# Designing a nanobody against tRNA 2-thiouridine synthesizing protein D

The target was tRNA 2-thiouridine synthesizing protein D from Umboniibacter, or possibly one domain of it, and the binder was a nanobody of 120 residues.

Target sequence: MKFSLLISCAPQLSEMHHNALSFAQAVLDSGHTLESVFFWGEGTSTALKTSVSPRDEHDAATLWRDIAALGGTDLNVCIASATRRGILNKSEAKRHDLPDATVASGFNIVGLGALIEAELSADRVVRF

Starting nanobody: EVQLVESGGGLVQAGGSLRLSCAASGFTLRDIPAYWYRQAPGKEREWVAAIMVSGWTKYADSVKGRFTISRDNSKNTVYLQMNSLKPEDTAVYYCNVMRYIEGGEKEYYWGQGTQVTVSS

Here is the predicted structure of the unmutated complex.
Amino acid sequence: MKFSLLISCAPQLSEMHHNALSFAQAVLDSGHTLESVFFWGEGTSTALKTSVSPRDEHDAATLWRDIAALGGTDLNVCIASATRRGILNKSEAKRHDLPDATVASGFNIVGLGALIEAELSADRVVRF
Amino acid sequence: EVQLVESGGGLVQAGGSLRLSCAASGFTLRDIPAYWYRQAPGKEREWVAAIMVSGWTKYADSVKGRFTISRDNSKNTVYLQMNSLKPEDTAVYYCNVMRYIEGGEKEYYWGQGTQVTVSS
């Protein structure tokens, strides 16, 4: 069965984000396909390159990269939400005369079209 | 710059055990996934085991219950403990890691491999 996730909650501020990670792991452990994860609203903070965690904990971006590495999952970030929160890819950083991208490795900044494609392609879309 | 060196291979009788090591240099294994693959003569390279950054492990059905992947971050090394070895486990074993680079692209690094031979 093909799943995609929509995530609007911040990793540091919500147990719901932890539930999303657990759900994604369960999808892959059950032999299902996790096609994409779409981060929007406060969920986009997951993809902020400068977000760090204590050394004895893994940050959410690292855990999502694990999921992507195992499942072949796209990690997509809403461009409007990202820009508003200072999460920029290289081309957007250059457009604003900034020295470097702020989006974490493994995450793609995308428009609404990617969400629509995920909803049309997936058997289930689960919101967190 | 990035280098992976496998060791611990050899000749062993069926039912025996070996422990493979993959020592990394030029980068830190703590924050990236690591994999073991193998290639028997005349066959395509096949995935054997994976260990994720979080410690989440996965195994090919053919080795499940006999092989264990692990990581020691203090030694920057990944291990494959192989128990109950069978002649069909005979192959060159490769360590592999994947790193994300800019723009979501993936970069894969391979070791040179270590030979494992299981005699009947």

Residues are numbered sequentially along each chain, without an antibody numbering scheme. All structures and effects described here are predictions from models, and none was checked by experiment.

The site was largely helical, taking in target Q25, L28 and D29 and the stretch from T62 to G71, with loop residues such as H58, S105 and G106 at its edges. In the starting model, the nanobody's CDR2 met target D66 through M52, V53 and S54. Binder W56 lay against target Q25, L28, D29, I67 and L70, and binder K58 formed a salt bridge with target D29. In CDR3, M98 touched target A69, Y100 rested on target R65, S105 and G106, and E102 paired with target K90.

Each mutant was made from the running best and compared with it. All replacements are in the nanobody.

## K106->R

The first mutant carried K106->R in CDR3, and the modelled interface improved. The lysine had made no steady contact with the target. The arginine hydrogen-bonded to the backbone of target A68 and T73 and lay against G72, although binder V53 lost its packing on target D66.

Both side chains are positively charged, so the gain probably came from the guanidinium group, which can donate hydrogen bonds to several backbone carbonyls at once. This mutant became the running best.

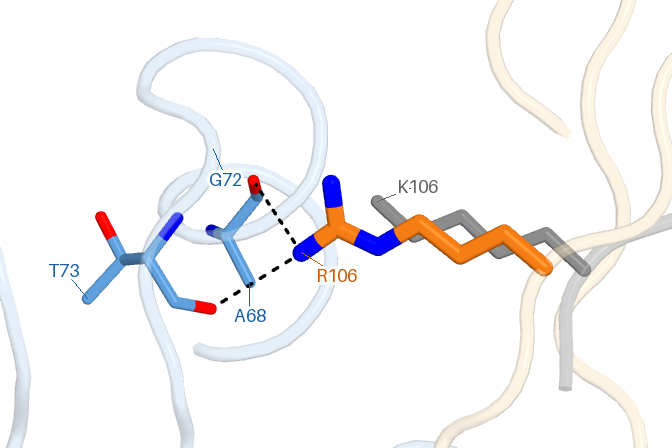
K106->R beside target A68, G72 and T73, with the old side chain in gray, the new one in orange and target residues in blue. The close-ups each come from a single predicted structure, whose polar contacts are dashed; only those that persist from model to model count as bonds in the text.

## M52->A

Shortening a CDR2 side chain with M52->A was predicted to improve binding. Alanine touched target D66 and L70, as methionine had, and binder A50 now also reached L70. A methyl group was apparently enough here, and removing the longer, flexible chain may have let the nanobody settle closer to the helix. The replacement was carried forward.

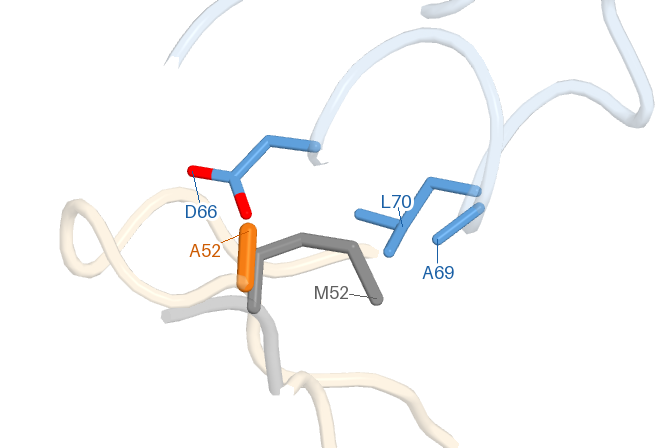
M52->A with target D66, A69 and L70.

## R30->I

R30->I in CDR1 left the modelled interface about as good as before. Neither residue made steady contact with the target, which may be why exchanging a charge for a hydrophobic group mattered so little. The running best kept R30.

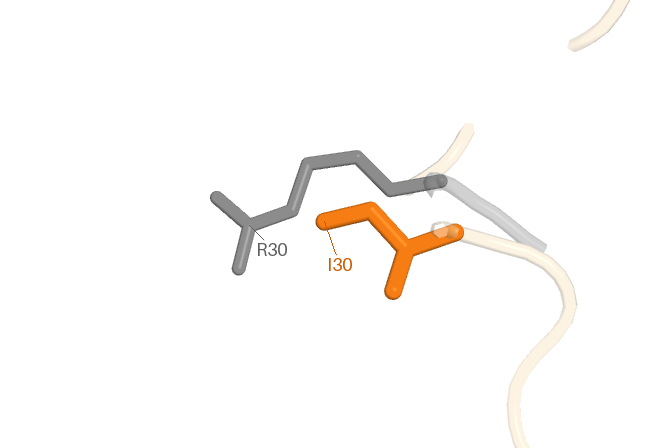
R30->I, with no target residue near enough to be drawn.

## Y100->N, E102->D, G104->Y and R106->T

This mutant combined Y100->N, E102->D, G104->Y and R106->T in CDR3, and the predicted loss was large. It could not be placed on the target with confidence, so only the old contacts offer clues.

Y100 had covered target R65, S105 and G106, while E102 only grazed target K90. The backbone of G104 had bonded to target N108, and R106 to the backbone of target A68. Smaller side chains at 100 and 106 might have fallen short of their partners, and tyrosine might have strained the loop at 104, but these effects could not be separated. The mutant was discarded.

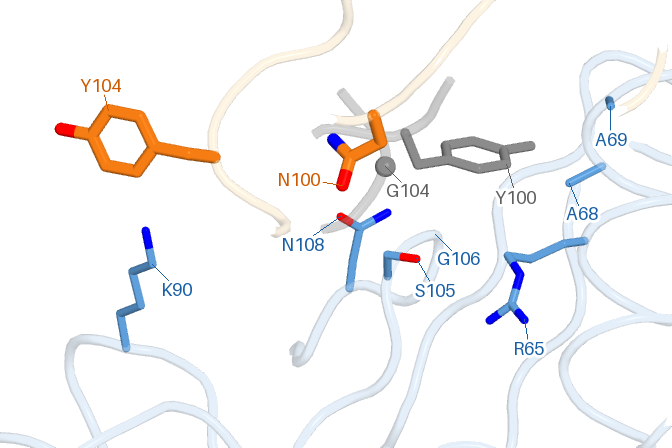
Y100->N and G104->Y laid onto the earlier design's pose, with target R65, A68, A69, K90, S105, G106 and N108.

## A52->K, S54->R, K58->Y and Y100->V

Together, A52->K, S54->R, K58->Y and Y100->V were predicted to impair binding severely. No reliable pose emerged. In the running best, A52 sat against target D66 and L70, S54 hydrogen-bonded to D66, and K58 bonded to the backbone of target L28 while touching L70.

Positive charges near an aspartate can look attractive, but long side chains may not have fitted where alanine and serine lay so close to the target. The loss of the Y100 ring was another possible cause. None of the four was kept.

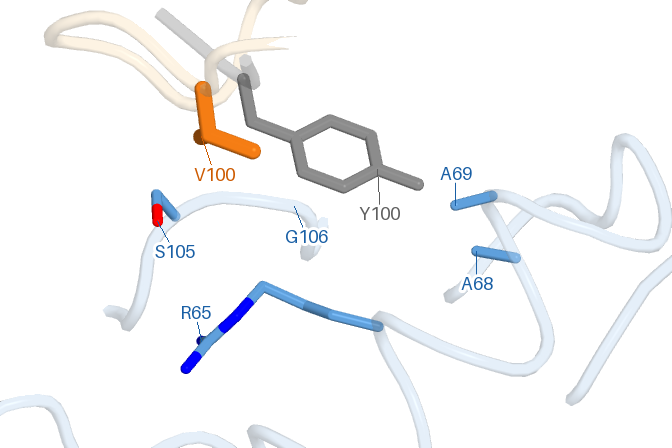
Y100->V laid onto the earlier design's pose, with target R65, A68, A69, S105 and G106.

## P33->R

With P33->R in CDR1, the modelled interface deteriorated. Proline had rested on target A69. Arginine kept that contact, extended over target R65 and D66, formed a salt bridge with D66 and bonded to the backbone of target T62.

However, it also put a positive charge close to target R65, and binder R106 lost its bond to target A68. These costs presumably outweighed the additions: a new salt bridge has to be judged together with the charges around it. P33 stayed in the running best.

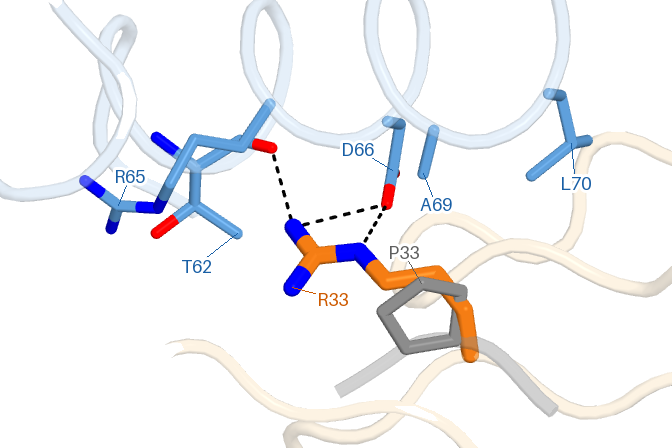
P33->R with target T62, R65, D66, A69 and L70.

## S54->Q, Y100->N, G103->R and R106->F

The predicted effect of S54->Q, Y100->N, G103->R and R106->F was strongly negative, and the mutant's position on the target was uncertain. Previously, S54 had bonded to target D66, Y100 had lain across target R65, S105 and G106, and the backbone of G103 had paired with that of target G106.

Phenylalanine could not have reproduced the side-chain hydrogen bond from R106 to target A68. Y100 had again been removed in a mutant that lost its pose, which suggested a role for the ring without isolating it. The running best was unchanged.

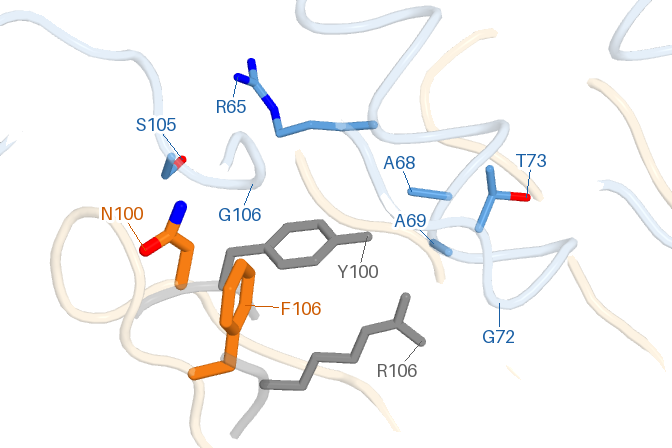
R106->F and Y100->N laid onto the earlier design's pose, with target R65, A68, A69, G72, T73, S105 and G106.

## V53->N

V53->N in CDR2 produced a large predicted loss. Asparagine retained the bond from its backbone to target D66 but gave up valine's packing on target T62. Elsewhere, binder A50 left target L70, and binder K58 and R106 lost their bonds to the target backbone.

The two residues are similar in size, but asparagine is polar and lacks valine's branch next to the backbone. The scattered losses suggested that valine helped to seat the whole loop, and it was retained.

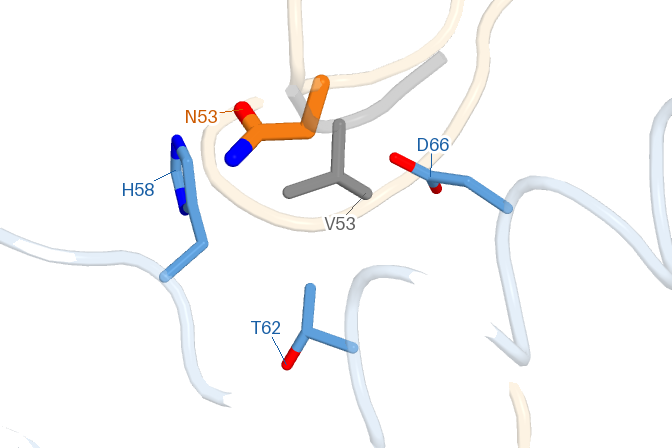
V53->N with target H58, T62 and D66.

## V53->Y

V53->Y, at the same position, was also predicted to impair binding, though less severely. The backbone bond to target D66 survived, and the ring lay on target R65, D66 and A69 instead of T62. Binder S54 gained contact with target H58, but A50 lost target L70, and W56 lost both its contact with target L28 and its bond to D29.

The larger side chain seemed to gain local packing at the expense of its neighbours. Neither substitute had preserved the T62 contact, and V53 remained.

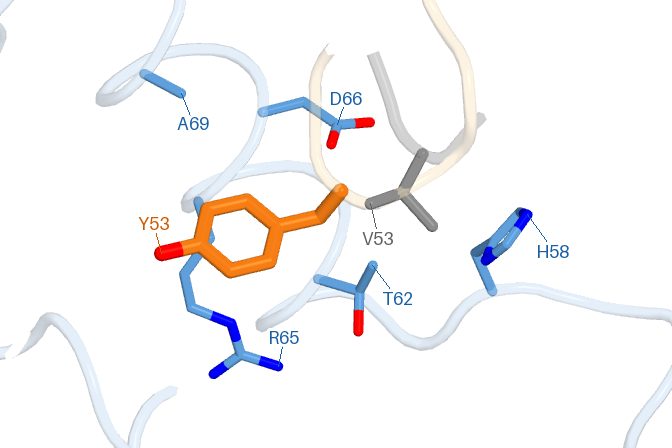
V53->Y with target H58, T62, R65, D66 and A69.

## L29->I, I32->F, P33->A and K58->R

Combining L29->I, I32->F and P33->A in CDR1 with K58->R in CDR2 gave a predicted gain. Binder positions 29 and 32 had no steady target contact before or after, and A33 only brushed target A69 and L70, where proline had packed on A69. R58 kept lysine's bond to the backbone of target L28 and its contact with L70. It added a bond to the L70 backbone, packing on L28 and a salt bridge with target D29.

CDR3 contacts changed too. Y100 gained target A68 and A69, and E102 paired with target K49, while G103, G104 and R106 lost their hydrogen bonds to the target. An arginine spanning the ends of two helices was a plausible source of the gain, but no mutant tested it alone. All four replacements entered the running best.

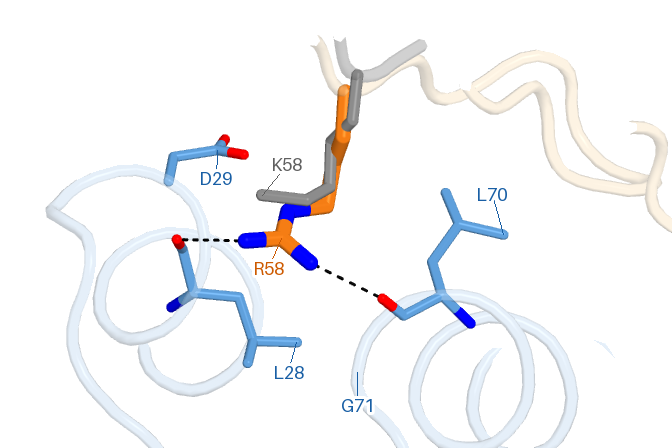
K58->R with target L28, D29, L70 and G71.

## W56->K

The predicted effect of W56->K in CDR2 was negative. Tryptophan had packed against target Q25, L28, D29, D66, I67 and L70 and hydrogen-bonded to D29. Lysine touched only L70, and the pose shifted. Binder E102 gained contact with target K90, but A50 lost L70, and V53 and S54 lost their backbone bonds to D66.

Despite the nearby aspartates, a slender charged chain appeared to be a poor substitute for the broad indole. W56 was kept.

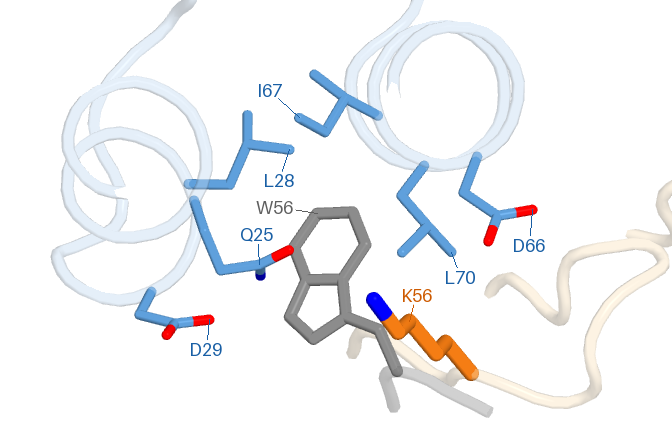
W56->K with target Q25, L28, D29, D66, I67 and L70.

## W56->F

The more conservative W56->F made the modelled interface deteriorate sharply. Of tryptophan's partners, phenylalanine kept only target Q25. Binder A50 again lost target L70, and the salt bridge from E102 to target K49 disappeared.

Aromatic character alone was evidently insufficient. Both substitutes lacked the indole's size and its ring NH, a likely donor to target D29, although the contacts did not explain why phenylalanine fared worse than lysine. Tryptophan stayed.

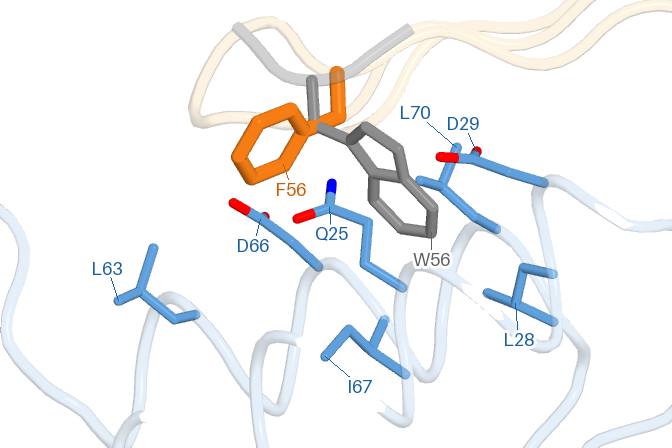
W56->F with target Q25, L28, D29, L63, D66, I67 and L70.

## I101->A

I101->A in CDR3 had an essentially neutral predicted effect. Both side chains made only glancing contact with target S105, so the bulk of isoleucine probably contributed little, even though it lay between two contacting residues. The replacement was not adopted.

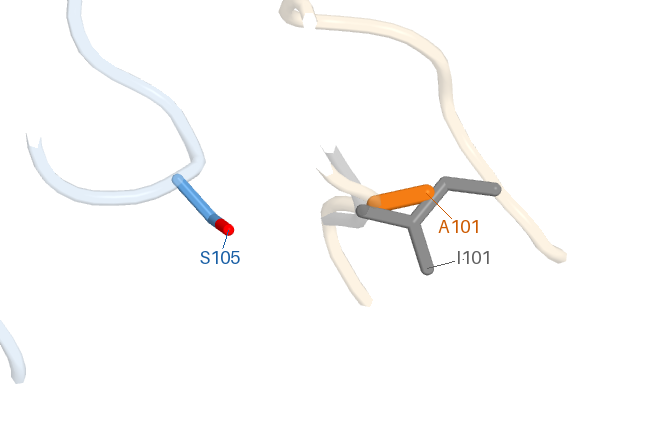
I101->A with target S105.

## A50->G, A52->V, S54->G and E102->A

A large predicted loss followed A50->G, A52->V, S54->G and E102->A. G50 no longer reached target L70, while V52 touched target D66 and L70 as alanine had. G54 kept the backbone bond to D66 but lacked serine's side-chain bond to it and its contact with target H58. A102 merely skimmed target S105, with no salt bridge to K49.

Several small interactions vanished together, and the glycines may also have loosened CDR2. No single replacement could be held responsible, and all were dropped.

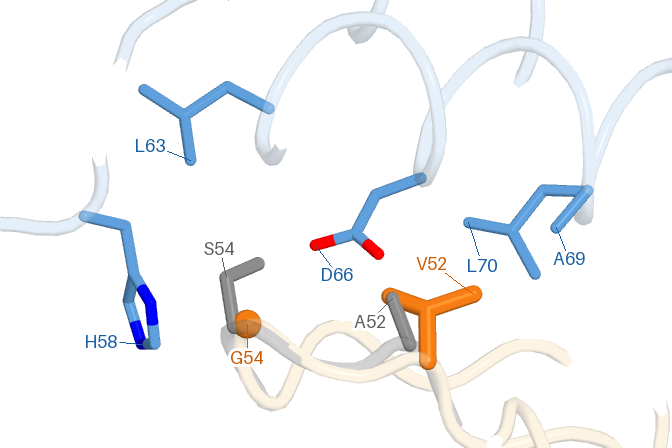
A52->V and S54->G with target H58, L63, D66, A69 and L70.

## Y35->F

Removing a hydroxyl with Y35->F in CDR1 made little difference to predicted binding. Tyrosine had hydrogen-bonded to the backbone of target A69, whereas phenylalanine packed on target L70. The nonpolar contact may have offset the lost bond. The running best kept Y35.

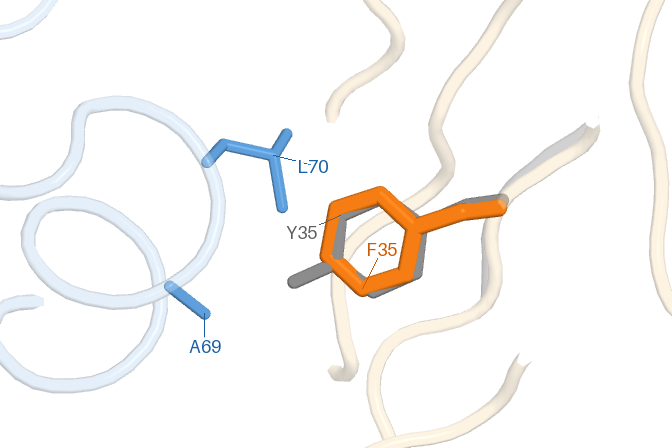
Y35->F with target A69 and L70.

## Y35->W, A52->R, S54->W and R58->V

For Y35->W, A52->R, S54->W and R58->V, the predicted effect was strongly negative. The model gave no dependable pose. Larger residues had taken the places of Y35, A52 and S54, which lay against target A69, L70, D66 and H58, so crowding was one possibility. Valine also could not have supplied the salt bridge from R58 to target D29 or its bonds to the L28 and L70 backbone. The causes remained entangled, and the mutant was set aside.

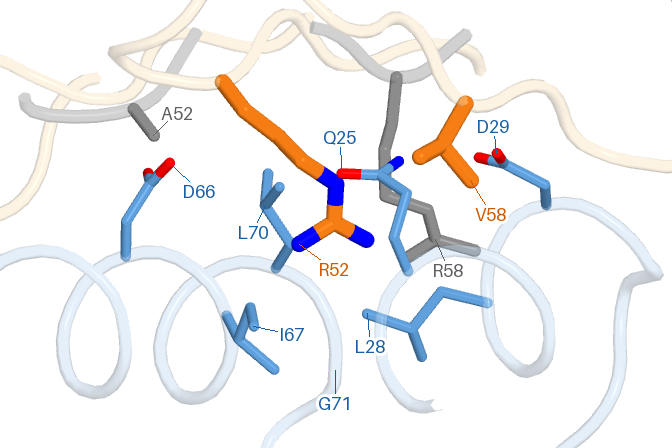
R58->V and A52->R laid onto the earlier design's pose, with target Q25, L28, D29, D66, I67, L70 and G71.

## The final design and the target's preferences

The best design overall carried L29->I, I32->F, P33->A, M52->A, K58->R and K106->R. Its modelled interface was confidently placed and far better than that of the starting nanobody.

Final nanobody: EVQLVESGGGLVQAGGSLRLSCAASGFTIRDFAAYWYRQAPGKEREWVAAIAVSGWTRYADSVKGRFTISRDNSKNTVYLQMNSLKPEDTAVYYCNVMRYIEGGEREYYWGQGTQVTVSS

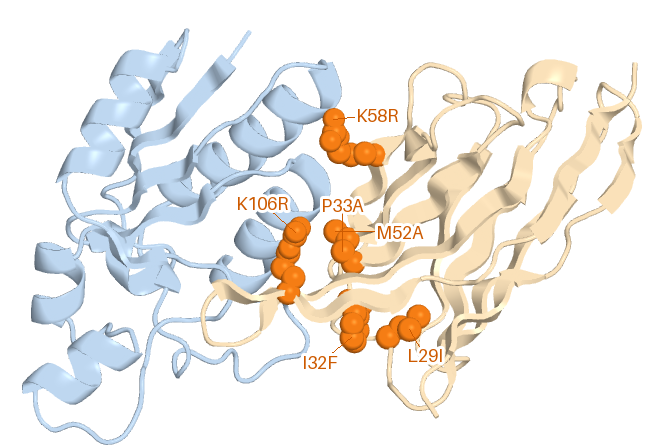
The whole final complex, with the target in pale blue, the nanobody in pale orange and side chains that differ from the start as orange spheres.

The predictions favored a closely fitted CDR2. The clearest preferences were for tryptophan at binder position 56, covering the patch around target L28, I67 and L70 and bonding to D29, and for compact, nonpolar valine at 53 against target T62. Alanine was preferred to methionine at 52, beside target D66 and L70. Support for A50 on target L70, S54 bonding to target D66 and R58 bridging to target D29 came from their contacts and from combined mutants, so it was less direct.

Outside CDR2, the favored design placed M98 on target A69, the ring of Y100 across target R65, A68, A69, S105 and G106, and acidic E102 beside target K49, although none of these was varied alone. Arginine was preferred to lysine at binder 106, but its contacts did not persist in the final model. Position 35 accepted tyrosine or phenylalanine, and positions 30 and 101 tolerated the replacements tried.

The models argued against lysine or phenylalanine at binder 56, asparagine or tyrosine at 53, and arginine at 33, close to target R65. More tentatively, they also disfavored bulky side chains at 52 and 54 and the loss of the aromatic ring at 100.